# A nanobody against the toxin RelE

The target was the addiction module toxin RelE.

Target sequence: MFKIKFKESVAKDLKKISKVEISKILTKIETDLPTKAEILPNLKGEFLGLKKYRIGDYRVIFCLLDETTILITRIGHRGSVYKVK

Starting nanobody, numbered sequentially along the chain: QVQLQESGGGLVQAGGSLRLSCAASGRTFRLSAMGWFRQAPGKEREFVATIDWTGGSTYYTDSVKGRFTISRDNAKNTVYLQMNSLKPDDTAVYYCAAGGPGFEPERNELFYRYWGQGTQVTVSS

Predicted complex (target, then binder):
Amino acid sequence: MFKIKFKESVAKDLKKISKVEISKILTKIETDLPTKAEILPNLKGEFLGLKKYRIGDYRVIFCLLDETTILITRIGHRGSVYKVK
Amino acid sequence: QVQLQESGGGLVQAGGSLRLSCAASGRTFRLSAMGWFRQAPGKEREFVATIDWTGGSTYYTDSVKGRFTISRDNAKNTVYLQMNSLKPDDTAVYYCAAGGPGFEPERNELFYRYWGQGTQVTVSS
């Protein structure tokens, strides 16, 4: 079973999202993402080494720290999640 | 549905001790990180302590380190907060919270899915 860790900056990301959408996103991270994390393709370019997981109009940016740990690095709307703050 | 119920709050003099308990229902709590948060009147709710599902990792806000101890008994589905050397600034409603299965302990309340109703702790000078 994967451990799920959130980077400190994700708290700020979630503050921009409604509580209803946060609940949906966290449910997918706990129930679905662990089944897909290893097979999802790596991102390229400036996001090399990271993966994305799609939930509707939202994206979860993550990586595998090891074979048992998922680190969530960003959560946001598809139109803004790739932008440097 | 998951339910959390706190108990053990009350009135205590400064320097005294209280032990809070949080009874949890459901199988997901055996795999969940658990936390305590508190809210003083007119202030935002703040993180107090968190513990992983095994009890092996604990984290505290700076103002309670050395005075408060979080622990858990997974056979009883119960989380505890032992509060020693209480100060008037510790006066607040204390809430028990649970994360989703697999979640590591987190300090930010946004990562906790389930919440109790709270228990009042009042520390008089």
């Amino acid at each position: 079973m994967f451990k799920i860790k959130f980077k400190e900056s994700v708290a700020k990301d979630l503050k921009k999202i409604s509580k209803v959408e946060i609940s949906k996103i966290l449910t997918k991270i706990e129930t679905d993402l662990p089944t897909k994390a290893e097979i999802l393709p790596n991102l390229k370019g400036e996001f090399l080494g990271l993966k994305k997981y799609r939930i509707g109009d939202y994206r979860v940016i993550f990586c595998l720290l090891d074979e048992t740990t998922i680190l969530i690095t960003r959560i946001g709307h598809r139109g803004s999640v790739y932008k440097v703050k | 549905q998951v339910q959390l119920q706190e108990s053990g709050g009350g009135l205590v003099q400064a320097g005294g001790s209280l032990r809070l308990s949080c009874a949890a229902s459901g199988r997901t709590f055996r795999l969940s990180a658990m936390g305590w948060f508190r809210q003083a009147p007119g202030k935002e709710r703040e993180f107090v302590a968190t513990i992983d599902w095994t009890g092996g990792s604990t984290y505290y806000t700076d103002s309670v380190k050395g005075r408060f101890t979080i622990s858990r008994d997974n056979a009883k589905n119960t989380v505890y907060l032992q509060m020693n050397s209480l100060k008037p600034d510790d006066t607040a409603v204390y809430y028990c919270a649970a994360g989703g299965p697999g979640f590591e302990p987190e300090r930010n309340e946004l990562f906790y899915r389930y919440w109790g109703q709270g228990t009042q702790v009042t520390v008089s000078s």

All structures and binding effects described here were predicted by computation, and none was measured.

## CDR3 along the strand and helices

The predicted interaction between the target and the Gly102Val variant suffered. In the starting design, this CDR3 glycine had formed a backbone hydrogen bond with the target's strand at Ile4. The variant could not be placed reliably, perhaps because a side chain disturbed that close approach.

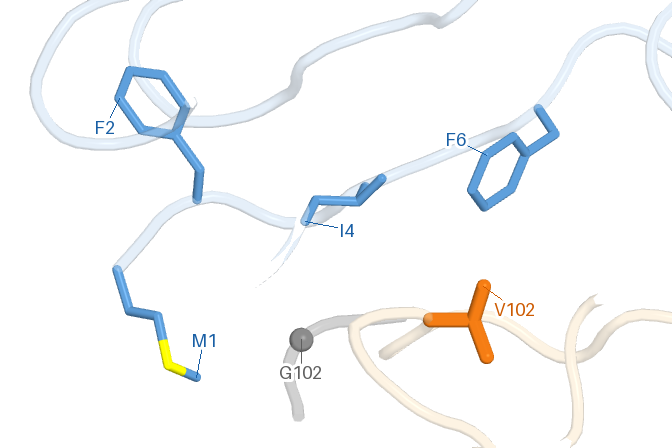
Gly102Val laid onto the earlier pose near target Met1, Phe2, Ile4 and Phe6, with the old residue gray, the new one orange and target residues blue. Each close-up shows one of several predicted models, with close polar atoms joined by dashes; the text goes by what most predictions agree on, which may be fewer bonds.

What Phe111Trp produced was weaker predicted binding. The CDR3 phenylalanine had rested against target Phe6, Val10, Ala11 and Leu14, a hydrophobic patch spanning strand and helix. The larger indole may not have fitted, though no dependable model of the complex emerged.

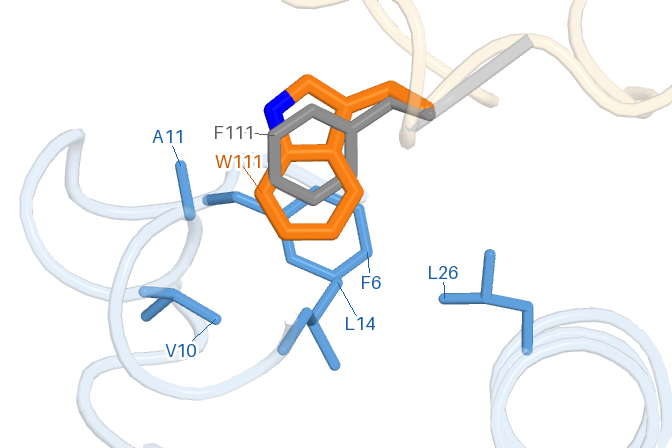
Phe111Trp beside target Phe6, Val10, Ala11 and Leu14.

For Pro101Lys+Asn108Leu, computed affinity went down. These CDR3 residues had touched target Glu30 and Ala11, respectively. Lysine might complement a glutamate and leucine an alanine, but the binding geometry became uncertain, and neither change could be blamed separately.

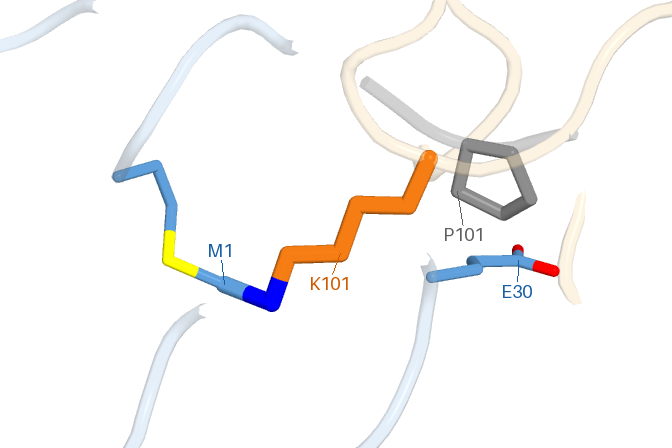
Pro101Lys with target Met1 and Glu30.

The modelled interaction of the Glu106Trp+Asn108Trp variant suffered. Glu106, also in CDR3, had lain against target Phe6, and Asn108 against Ala11. The paired indoles may have crowded the loop, but the complex was too poorly defined to tell.

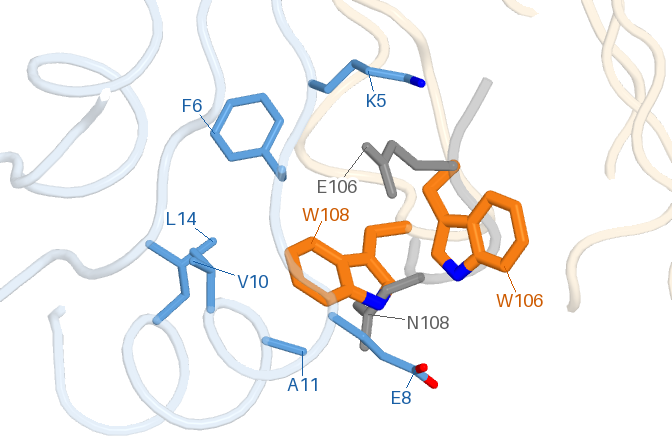
Glu106Trp+Asn108Trp near target Lys5, Phe6, Glu8 and Ala11.

Phe103Leu produced weaker predicted binding. The CDR3 ring had reached target Ile4 and Phe6 on the strand and Leu26, Ile29 and Glu30 on a helix. Leucine gave no trustworthy placement, suggesting that a smaller hydrophobic group could not fill this largely nonpolar site.

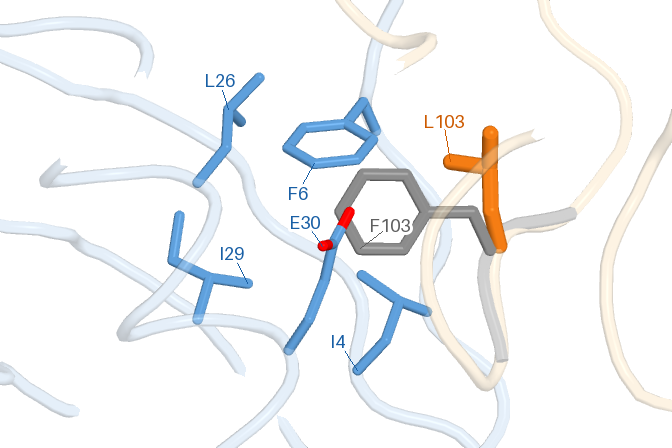
Phe103Leu among target Ile4, Phe6, Leu26, Ile29 and Glu30.

## CDR1 at the target's N-terminus

With Leu31Arg, computed affinity rose sharply, and the variant became the working design. The CDR1 leucine had only grazed target Met1, whereas the longer arginine lay against it. The binder's Leu110 also gained contact with target Lys15. A long, polar-tipped side chain may suit this edge, although these modest differences hardly explained so large a gain.

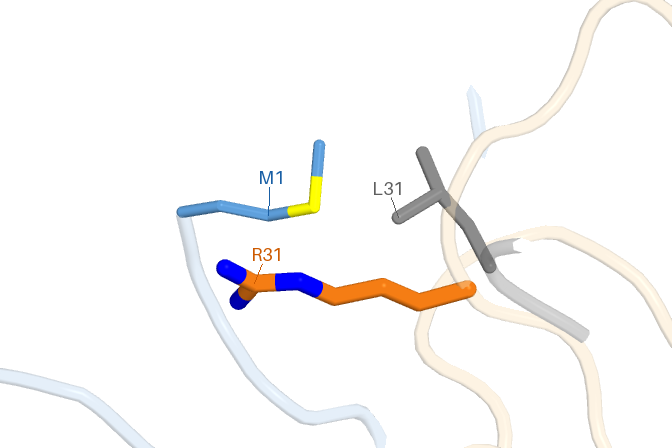
Leu31Arg beside target Met1.

## CDR3 against the helices

The predicted interaction of the Leu110Trp variant suffered greatly. Tryptophan touched target Leu14 and Lys15, just as leucine had, so the contacts did not account for the loss. Its bulk may have been awkward against the helix.

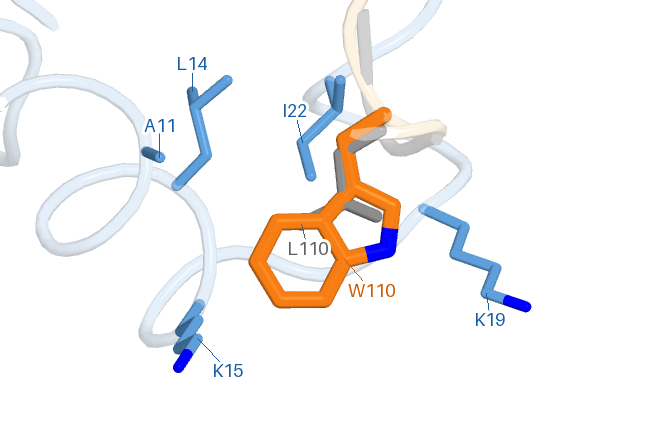
Leu110Trp near target Leu14, Lys15, Lys19 and Ile22.

What Leu110Phe produced was weaker modelled binding. The ring kept target Lys15 but lost Leu14. Elsewhere, the binder's Phe103 left target Ile29, while its Glu106 gained a hydrogen bond to the backbone of target Phe6. Both aromatic results suggested that leucine's smaller, branched shape fitted better.

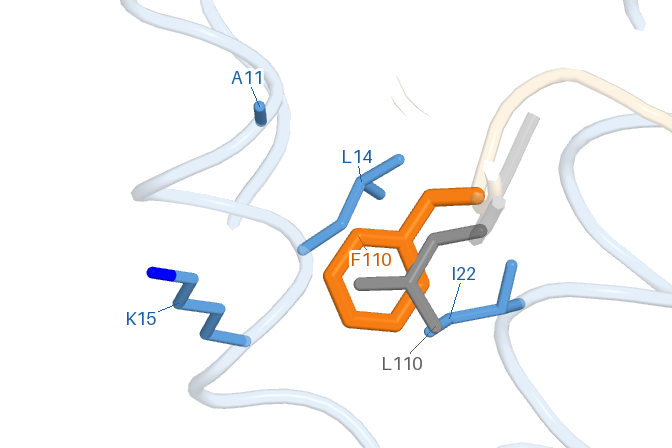
Leu110Phe near target Ala11, Leu14, Lys15 and Ile22.

For Arg113Tyr, predicted affinity fell. The CDR3 arginine had lain along target Leu26 and Thr27, hydrogen-bonding to Thr27 and forming a salt bridge with Glu30. Tyrosine kept Leu26 and hydrogen-bonded to Glu30, but gave up Thr27 and the positive charge, either of which may have mattered.

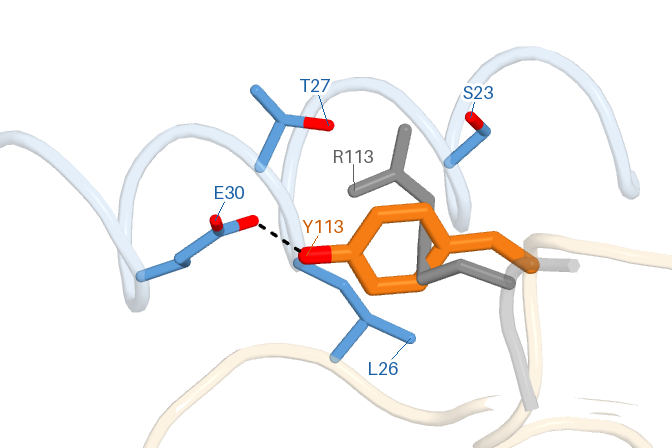
Arg113Tyr with target Leu26, Thr27 and Glu30.

The computed interaction of the Pro101Ala+Arg113Lys variant benefited, and both changes joined Arg31 in the working design. Alanine kept proline's contact with target Glu30 and added a hydrogen bond to it through the backbone, where proline has no amide hydrogen to donate. Lysine retained the hydrogen bond to target Thr27, though not arginine's packing or salt bridge in this model. The new backbone bond may have compensated, but neither change was tested alone.

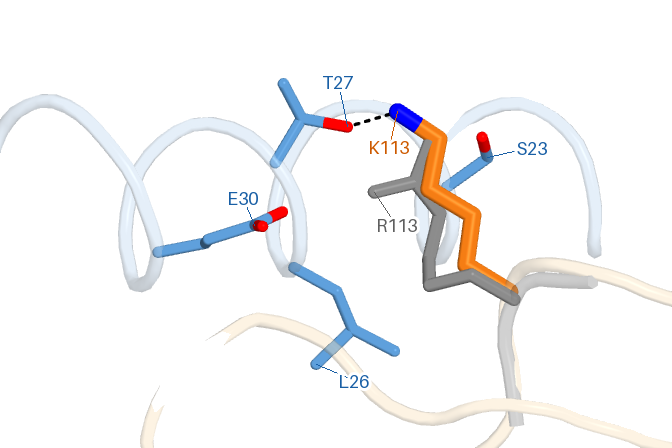
Arg113Lys with target Leu26, Thr27 and Glu30.

Leu110Ser+Phe111Leu produced much weaker predicted binding. Serine kept target Leu14 but lost Lys15, while the new leucine kept Phe6 and Leu14 but lost Val10 and Ala11. The nanobody also shifted on the target. Shrinking both neighbors probably left the hydrophobic patch poorly covered.

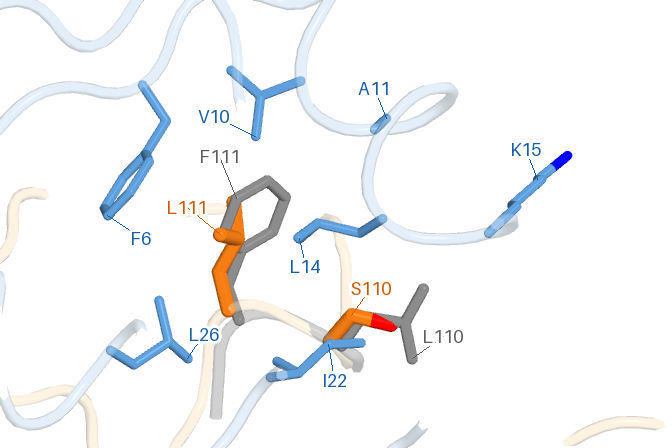
Leu110Ser+Phe111Leu near target Phe6, Val10, Ala11, Leu14 and Lys15.

## The strand and its margins

With Arg31Asn+Glu106Gln, computed affinity stayed about level, and the working design was retained. Asparagine made no lasting contact in place of arginine's with target Met1, while glutamine lay against target Phe6 as glutamate had. Trp53 in the binder's CDR2 gained contact with target Lys3. Unless these effects offset one another, neither the Met1 contact nor the original charges were essential.

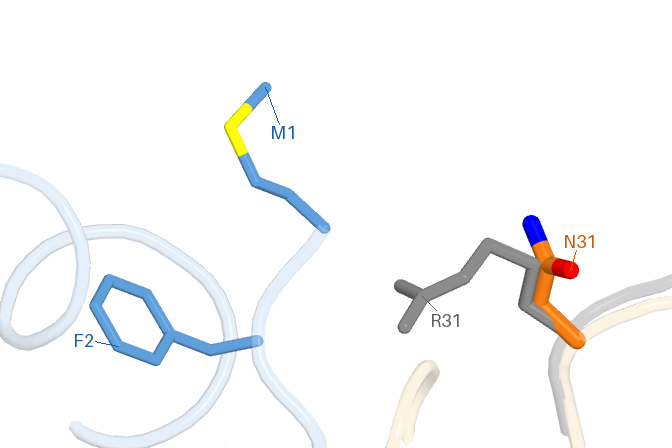
Arg31Asn near target Met1 and Phe2.

The modelled interaction of the Glu104Trp variant suffered. Tryptophan preserved this CDR3 position's backbone hydrogen bond with target Ile4 and its packing against Lys3 and Lys5. The binder's Glu106 even gained a hydrogen bond to the backbone of target Phe6. The likely cost was removing a negative charge from between the lysines.

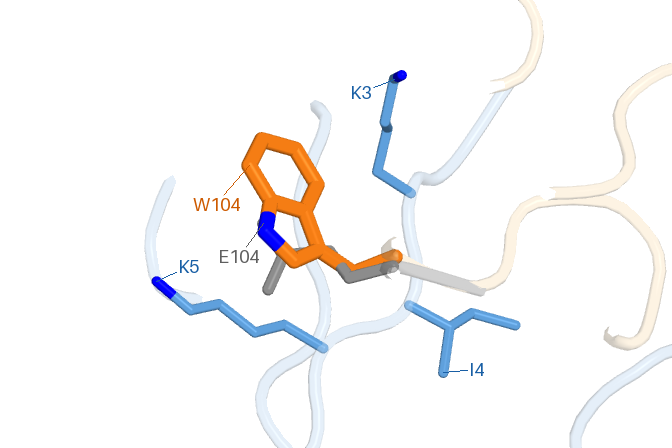
Glu104Trp over target Lys3, Ile4 and Lys5.

What Gly100Pro+Asn108Ser produced was tighter predicted binding, and both changes were carried forward. In CDR3, proline settled against target Glu30, which glycine had only brushed, while serine largely withdrew from asparagine's contact with target Ala11. The binder's Trp53 gained target Lys3, and its Leu110 reached target Ile22. Proline may have steadied the loop, but the credit belonged to the pair.

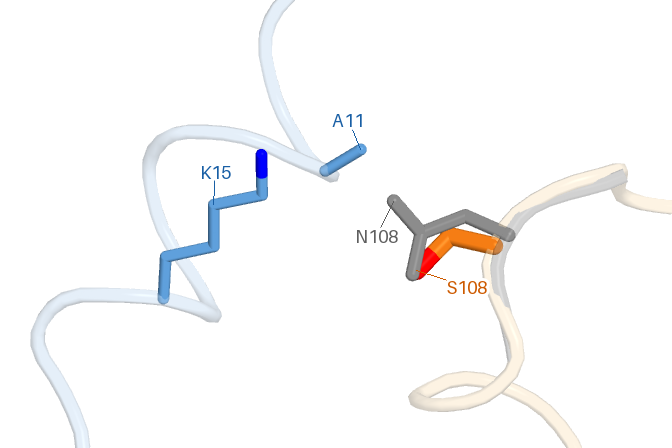
Asn108Ser near target Ala11 and Lys15.

For Gly102Phe+Leu110Ser, computed affinity dropped steeply. Gly102 had paired with the backbone of target Ile4, and Leu110 had covered target Leu14, Lys15 and Ile22. The variant found no reliable binding position. Crowding at the strand and lost hydrophobic cover on the helices were both plausible causes.

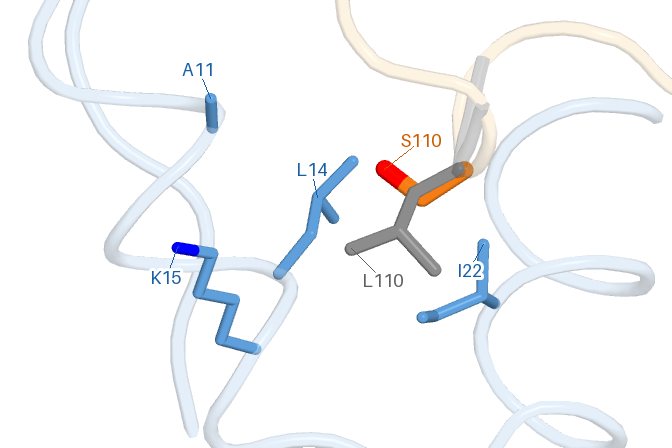
Leu110Ser laid onto the earlier pose near target Leu14, Lys15 and Ile22.

The predicted interaction of the Arg27Val+Gly102Ser variant suffered. In CDR1, valine lost arginine's marginal contact with target Glu30. Serine kept the backbone bond with target Ile4, but the binder's Trp53 left target Lys3, and its Arg31 lost a hydrogen bond that the working design made to the backbone of target Phe2. Even a small side chain at 102 may have unsettled this edge, although the CDR1 change could also have done so.

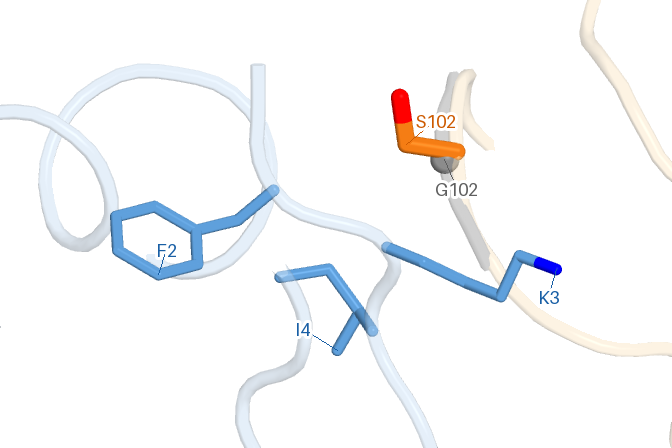
Gly102Ser beside target Phe2, Lys3 and Ile4.

Gly102Thr+Glu104Phe produced far weaker modelled binding. Both positions kept their backbone bonds with target Ile4. Threonine added contact with target Met1, the new phenylalanine with Ile4, and the binder's Phe111 with target Leu26. However, the salt bridge that Glu104 had made to target Lys3 in the working design disappeared, as did Arg31's bond to target Phe2. Extra packing apparently could not replace these polar interactions.

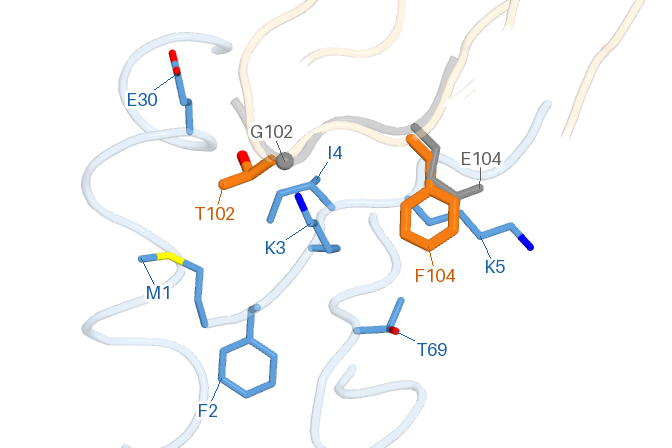
Gly102Thr+Glu104Phe near target Met1, Phe2, Lys3, Ile4 and Lys5.

## What RelE asks of a binder

The best design was Leu31Arg+Gly100Pro+Pro101Ala+Asn108Ser+Arg113Lys. It was predicted to bind far better than the starting nanobody, with a confidently modelled interface.

Final sequence: QVQLQESGGGLVQAGGSLRLSCAASGRTFRRSAMGWFRQAPGKEREFVATIDWTGGSTYYTDSVKGRFTISRDNAKNTVYLQMNSLKPDDTAVYYCAAGPAGFEPERSELFYKYWGQGTQVTVSS

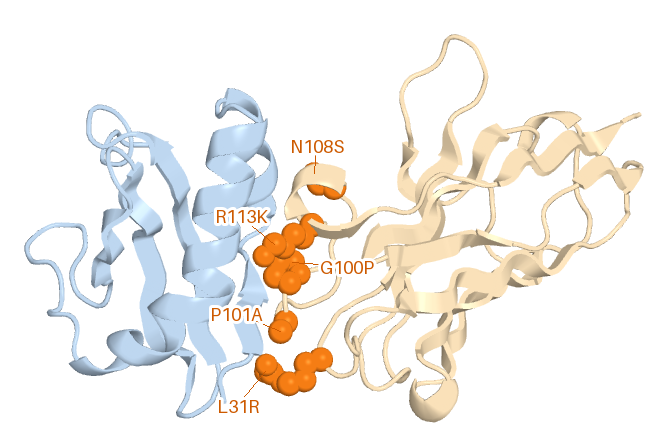
The final complex, with the target pale blue, the binder pale orange and side chains that differ from the start as orange spheres.

The predictions favored a CDR3 that paired with the backbone of target Ile4 through Gly102 and Glu104, with the glutamate's charge between target Lys3 and Lys5. They also favored closely fitted hydrophobic groups: Phe103 between strand and helix, Phe111 on target Phe6, Val10, Ala11 and Leu14, and Leu110 on target Leu14, Lys15 and Ile22.

Around target Glu30, the preferred design offered Pro100, the free backbone amide of Ala101 and a positive Lys113, which in the final model formed a salt bridge with Glu30 and a hydrogen bond with target Thr27. These residues, like the small Ser108, were supported only in combination. At the target's N-terminus, arginine was preferred to leucine at binder position 31, and asparagine appeared tolerable alongside Gln106.

The predictions argued against any tested side chain at 102, aromatics at 104, 110 or 113, a smaller residue at 103, tryptophan at 111, and shrinking 110 and 111 together.